Client: The target is Rab GTPase-binding effector protein 1 from Caerostris: MQEDMDKIKLKLQEVCQLLEKRKEHVQLKRTQQMVNDQFLETQRLQVMDMRRMQSVLTSEQQRQISGAKKRDERKMELERQMKNIEQKENEDKTDEEFEKIFGQIKSTYDICRKELNEYQTTVAVEKRYIKRELENVQNENDVFTRKAHCQSPTNEK

The starting minibinder is: SAMMAEIAALMSPLLRLVEGLLDDEGMDRETRYALAAQILGYVIELRGYLQRLQDAKRSGASEEEIAEIEREARAYYDEVIRALS

Here is the predicted structure of the unmutated complex.
């Protein structure tokens, strides 16, 4: 009778120990699941942060490329504008020099033309006077010749 | 006298050439004005001889003095003709 009770008691103790081990095992699995879930969430957040950082770096790289392109375009435009200003300054300087030379040439031309015209006018007046005197002398000579024929009858008779 | 007429006869076409160069926009400005200035240089010297001959005759200079001026003018006239040839 006592042997049967002791045997039952021992089996009950074994069942209790098994239940306690199962409890411990279930708790350990829950703890492992919690740790795995935290690890997976940390990995997910790290991937999201890496994608965010890559997007920021890509945007900054594109901004720097666009800025460099804008600066190059501005530089090329300023260089073109400077070239145009330098060319205009050289042309204005050259135009001033040529205007001065033209003025000197024109002034000298006008003086020379005026003096030549005065000389030619003087010569023309002298030629007209001489021509008129020659006509007068010829007319006087013709009158004298006619008078000599009329006053001095030829040997007619 | 004959030298003065030859000088005047040469000055007239030279002055017309200068006028044409000043008006000719078919040639570059630097070339036109350089040629015009050169030709005017000839005209200025010829005018100088014309003026010297007029002054000498007006003042009653001797025929020897006038002949010397005419020799100088002839030499320069011939030089201008050679330069234009």
């Amino acid at each position: 009778m006592q042997e049967d009770m002791d045997k039952i008691k021992l089996k009950l103790q074994e069942v209790c120990q098994l239940l306690e081990k199962r409890k411990e095992h279930v708790q350990l699995k829950r703890t492992q699941q919690m740790v795995n879930d935290q690890f997976l969430e940390t990995q997910r957040l790290q991937v999201m942060d890496m994608r965010r950082m890559q997007s920021v770096l890509t945007s900054e790289q594109q901004r720097q490329i666009s800025g460099a392109k804008k600066r190059d375009e501005r530089k090329m435009e300023l260089e073109r504008q400077m070239k145009n200003i330098e060319q205009k300054e050289n042309e204005d300087k050259t135009d001033e020099e040529f205007e001065k030379i033209f003025g000197q040439i024109k002034s000298t031309y006008d003086i020379c033309r005026k003096e030549l015209n005065e000389y030619q006018t003087t010569v023309a007046v002298e030629k007209r006077y001489i021509k008129r005197e020659l006509e007068n002398v010829q007319n006087e000579n013709d009158v004298f010749t006619r008078k000599a024929h009329c006053q001095s009858p030829t040997n007619e008779k | 006298s004959a030298m003065m007429a030859e000088i005047a006869a040469l000055m007239s076409p030279l002055l017309r050439l200068v006028e044409g160069l000043l008006d000719d926009e078919g040639m570059d400005r630097e070339t036109r004005y350089a040629l015009a200035a050169q030709i005017l240089g000839y005209v200025i010297e010829l005018r100088g001889y014309l003026q010297r001959l007029q002054d000498a005759k007006r003042s009653g200079a001797s025929e020897e003095e006038i002949a010397e001026i005419e020799r100088e003018a002839r030499a320069y006239y011939d030089e201008v003709i050679r330069a234009l040839s």

Consultant: Every structure and binding change discussed here is a computed prediction rather than a measurement.

Client: What does mutating the binder's arginine 47 to glutamine do?

Consultant: The predicted effect is positive, and this mutant becomes the baseline. Gln47 still touches target Glu115 but gives up arginine's salt bridge. The binder shifts, reaching target Arg74, Met82 and Glu89, which may outweigh the lost bridge.

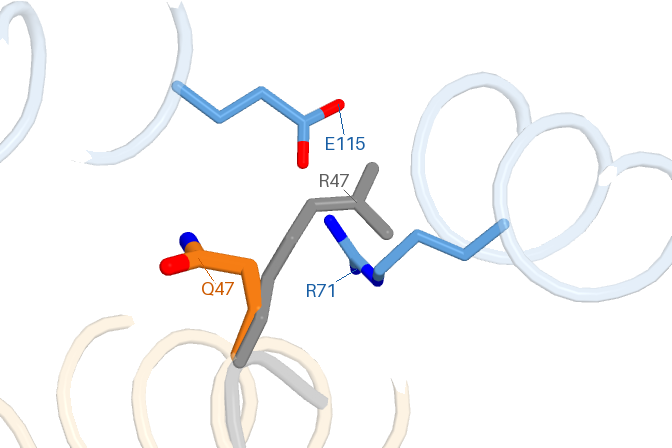
Arginine 47 to glutamine near target Arg71 and Glu115, with the old side chain gray, the new orange and target residues blue. In every panel, a dashed line is a polar contact in that particular model; the text follows the consensus of the predictions, so the two can differ.

Client: And glutamine 54 to arginine?

Consultant: Strongly negative in the prediction. Gln54 rests against target Tyr119, whereas the mutant cannot be placed reliably. A longer, charged side chain may fit poorly beside that ring.

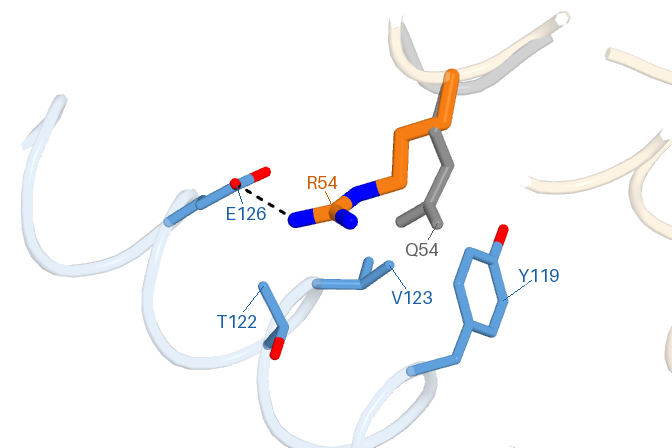
Glutamine 54 to arginine, with target Tyr119, Thr122, Val123 and Glu126.

Client: What about alanine 8 to methionine with glutamate 30 to leucine?

Consultant: The predicted effect is neutral, so neither is kept. Met8 adds target Gln120 to its Tyr119 contact. Leu30 still touches target Glu89 and Phe98, shedding a like-charge pairing with Glu89 but also a hydrogen bond to its backbone and a salt bridge to target Lys93. Gains and losses may cancel.

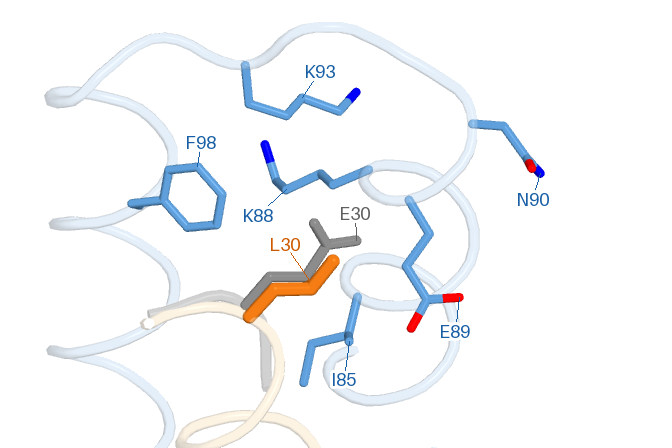
Glutamate 30 to leucine, with target Glu89, Lys93 and Phe98.

Client: Arginine 29 to proline, plus aspartate 55 to alanine?

Consultant: That pair has a large negative predicted effect, with no dependable pose. In the baseline, Arg29 forms a salt bridge with target Asp95 and leans on Phe98, while Asp55 touches target Gln64. Proline removes the charge and could disturb the helix, though this mutant cannot separate the two mutations.

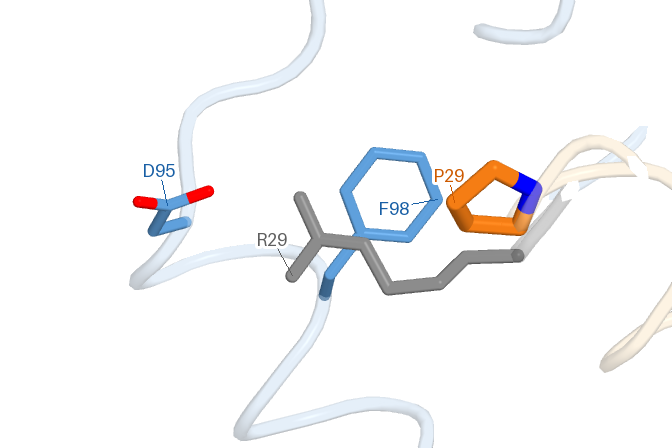
Arginine 29 to proline, with target Asp95 and Phe98.

Client: And arginine 29 to glutamine alone?

Consultant: Again the predicted effect is strongly negative, and the placement uncertain. Glutamine suits helices but has no charge, which suggests that the bridge to target Asp95 matters.

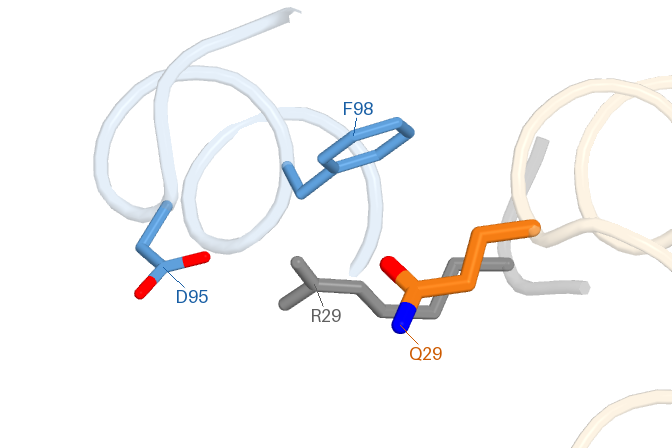
Arginine 29 to glutamine, with target Asp95 and Phe98.

Client: How does glutamate 30 to serine fare?

Consultant: Its predicted effect is positive, and Ser30 joins Gln47 in the baseline. It keeps contact with target Phe98, losing both the Lys93 bridge and the like charge beside Glu89. Less repulsion may help, but the leucine-containing mutant removed that charge without benefit, so serine's small size or polarity may also count.

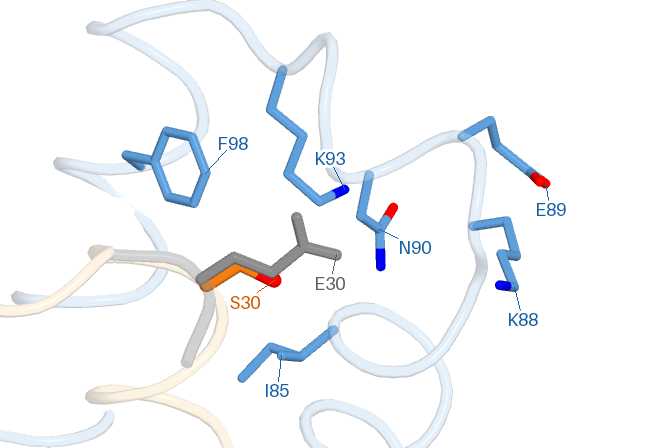
Glutamate 30 to serine, with target Glu89, Lys93 and Phe98.

Client: Leucine 50 to tyrosine together with glutamine 51 to glutamate?

Consultant: The prediction is strongly negative. Tyr50 still meets target Tyr119, and Glu51 turns a contact with target Arg71 into a salt bridge. However, the binder moves: its Met4 and Ala8 leave Tyr119, and its Gln47 leaves target Glu115.

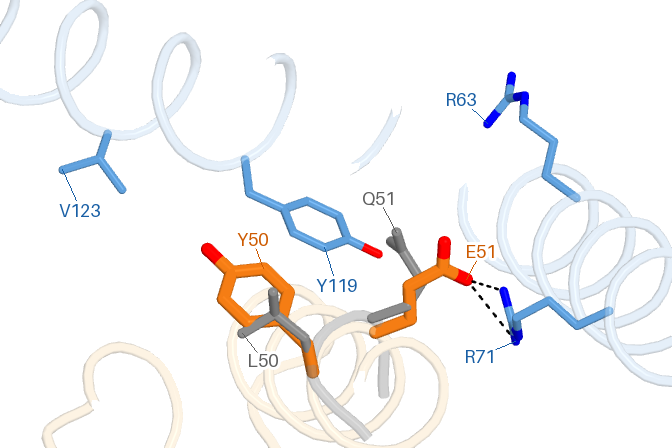
Leucine 50 to tyrosine and glutamine 51 to glutamate, with target Arg71 and Tyr119.

Client: What does leucine 50 to tyrosine do by itself?

Consultant: It too has a large negative predicted effect, and no trustworthy pose emerges. Tyrosine alone is therefore enough to do harm, perhaps because its ring is too bulky for leucine's place against target Tyr119.

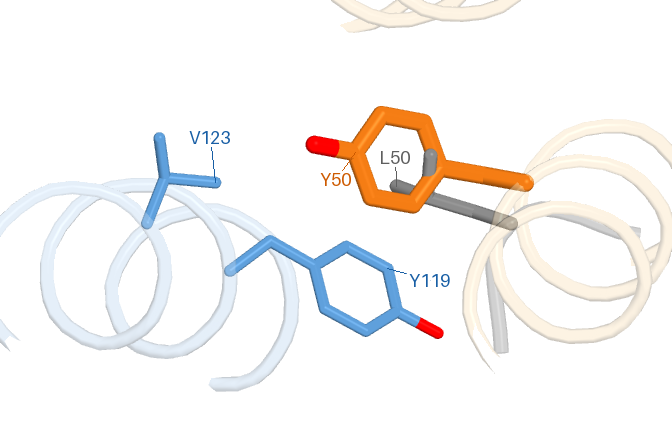
Leucine 50 to tyrosine, with target Tyr119 and Val123.

Client: Isoleucine 44 to glutamine with glutamate 45 to aspartate?

Consultant: Here the predicted effect is negative. Gln44 hydrogen-bonds to target Arg74 and touches Cys112, but loses isoleucine's contacts with target Lys75 and Leu78. Asp45 preserves the salt bridge to Lys75. Lost hydrophobic packing is a plausible cause, although the shorter acid could contribute.

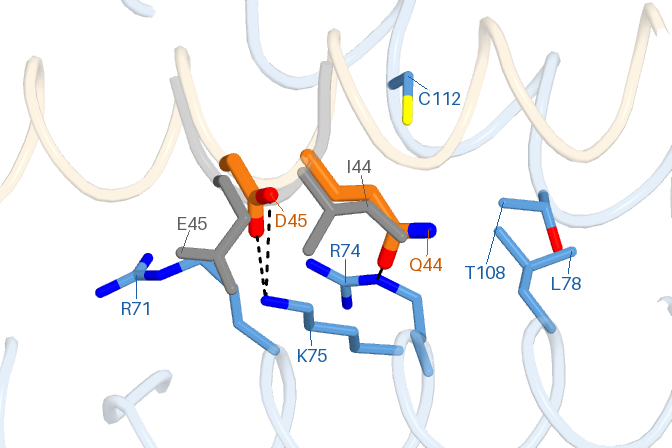
Isoleucine 44 to glutamine and glutamate 45 to aspartate, with target Arg74, Lys75, Leu78 and Cys112.

Client: What about glutamate 19 to isoleucine?

Consultant: A strongly negative effect is predicted, with no reliable placement. Glu19 lies against target Tyr109 and hydrogen-bonds to it. Isoleucine's side chain cannot make that bond, which may explain the loss.

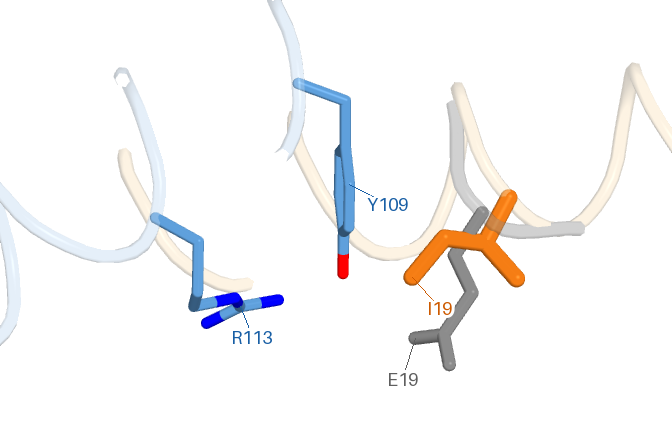
Glutamate 19 to isoleucine, with target Tyr109 and Arg113.

Client: And glutamate 45 to isoleucine?

Consultant: The predicted effect is negative. The salt bridge to target Lys75 disappears, Ile45 finds no lasting partner, and the binder shifts. That charge pair probably helps position it.

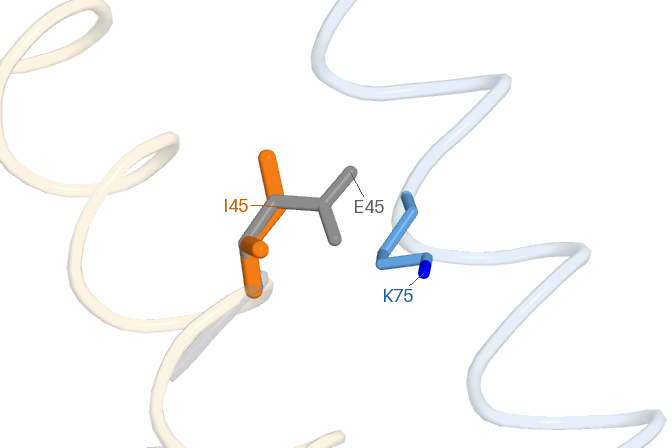
Glutamate 45 to isoleucine, with target Lys75.

Client: Alanine 34 to serine, combined with glutamine 38 to glutamate?

Consultant: Essentially no change is predicted, so the baseline stands. Ala34 sits against target Ile85 and Gln38 against target Met82, while their replacements only graze those partners. These contacts seem to contribute little.

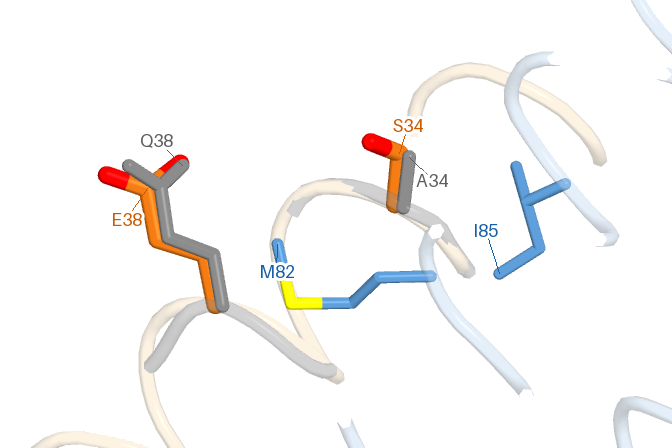
Alanine 34 to serine and glutamine 38 to glutamate, with target Met82 and Ile85.

Client: How about methionine 11 to glutamine with serine 59 to arginine?

Consultant: The predicted effect is neutral, and neither is carried forward. Gln11 maintains methionine's contact with target Leu116, and binder position 59 has no consistent partner either way, which may be why little changes.

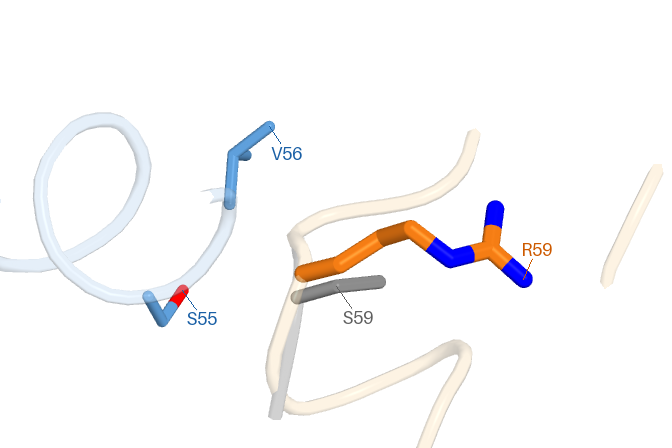
Serine 59 to arginine, with target Ser55 and Val56.

Client: Isoleucine 44 to leucine, plus arginine 58 to isoleucine?

Consultant: The prediction is positive, and both enter the baseline. In a shifted pose, Leu44 keeps target Lys75 and Leu78, leaves Arg74 and adds Glu79, Thr108 and Cys112. Ile58 merely brushes target Gln61, dropping arginine's salt bridge to Glu126 and its like-charge pairing with Arg63. Broader packing or reduced repulsion could be responsible, since neither mutation appears alone.

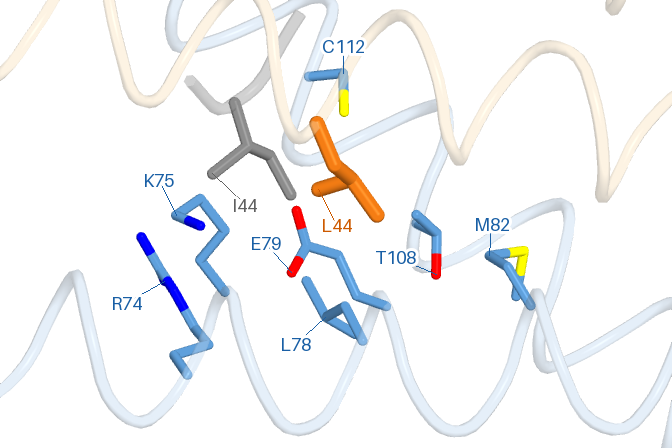
Isoleucine 44 to leucine, with target Lys75, Leu78, Glu79, Thr108 and Cys112.

Client: And leucine 40 to phenylalanine with glutamate 45 to asparagine?

Consultant: Their predicted effect is strongly negative, leaving the pose unresolved. Leu40 nestles among target Met82, Ile105, Thr108 and Tyr109, where phenylalanine may be too large. Asn45 also lacks the charge to pair with target Lys75, so either mutation could be at fault.

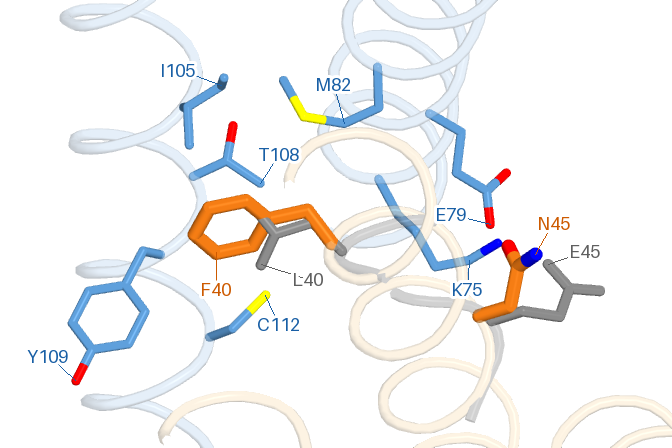
Leucine 40 to phenylalanine and glutamate 45 to asparagine, with target Lys75, Met82, Ile105, Thr108 and Tyr109.

Client: Which design is best overall?

Consultant: The one carrying Ser30, Leu44, Gln47 and Ile58, predicted to bind far better than the start, with a confidently modelled interface: SAMMAEIAALMSPLLRLVEGLLDDEGMDRSTRYALAAQILGYVLELQGYLQRLQDAKISGASEEEIAEIEREARAYYDEVIRALS

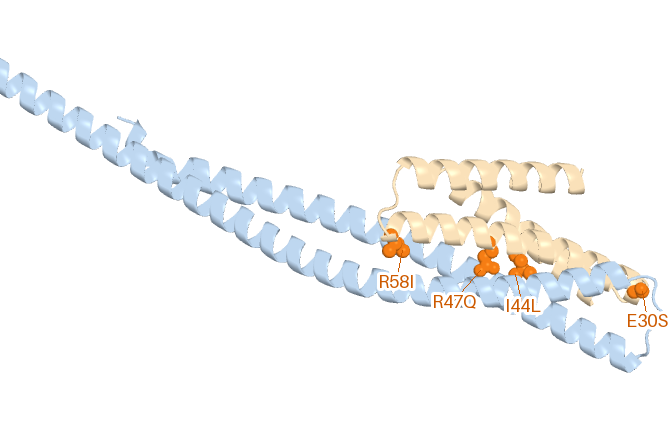
The final complex, with the target pale blue, the binder pale orange and mutated side chains as orange spheres.

Client: So what does this target want from a binder?

Consultant: The predictions favor a largely hydrophobic face on two helices. Binder Leu15, Val18, Leu22, Tyr33, Leu40 and Val43 cover the target helix from Phe98 to Arg113, while Leu40 and Leu44 also reach the target helix bearing Leu78 and Met82. Binder Met4, Ala8, Leu50 and Gln54 surround target Tyr119.

Around that face, they favor binder Arg29 opposite Asp95, Glu45 opposite Lys75 and Glu19 hydrogen-bonded to Tyr109, with a small polar residue at 30 and neutral glutamine at 47. They argue against removing those charge pairs or that hydrogen bond, and against tyrosine at 50 or arginine at 54. Phenylalanine at 40 and glutamine at 44 are suspect too, though only from paired mutations. Elsewhere, an extra salt bridge does not guarantee better predicted binding.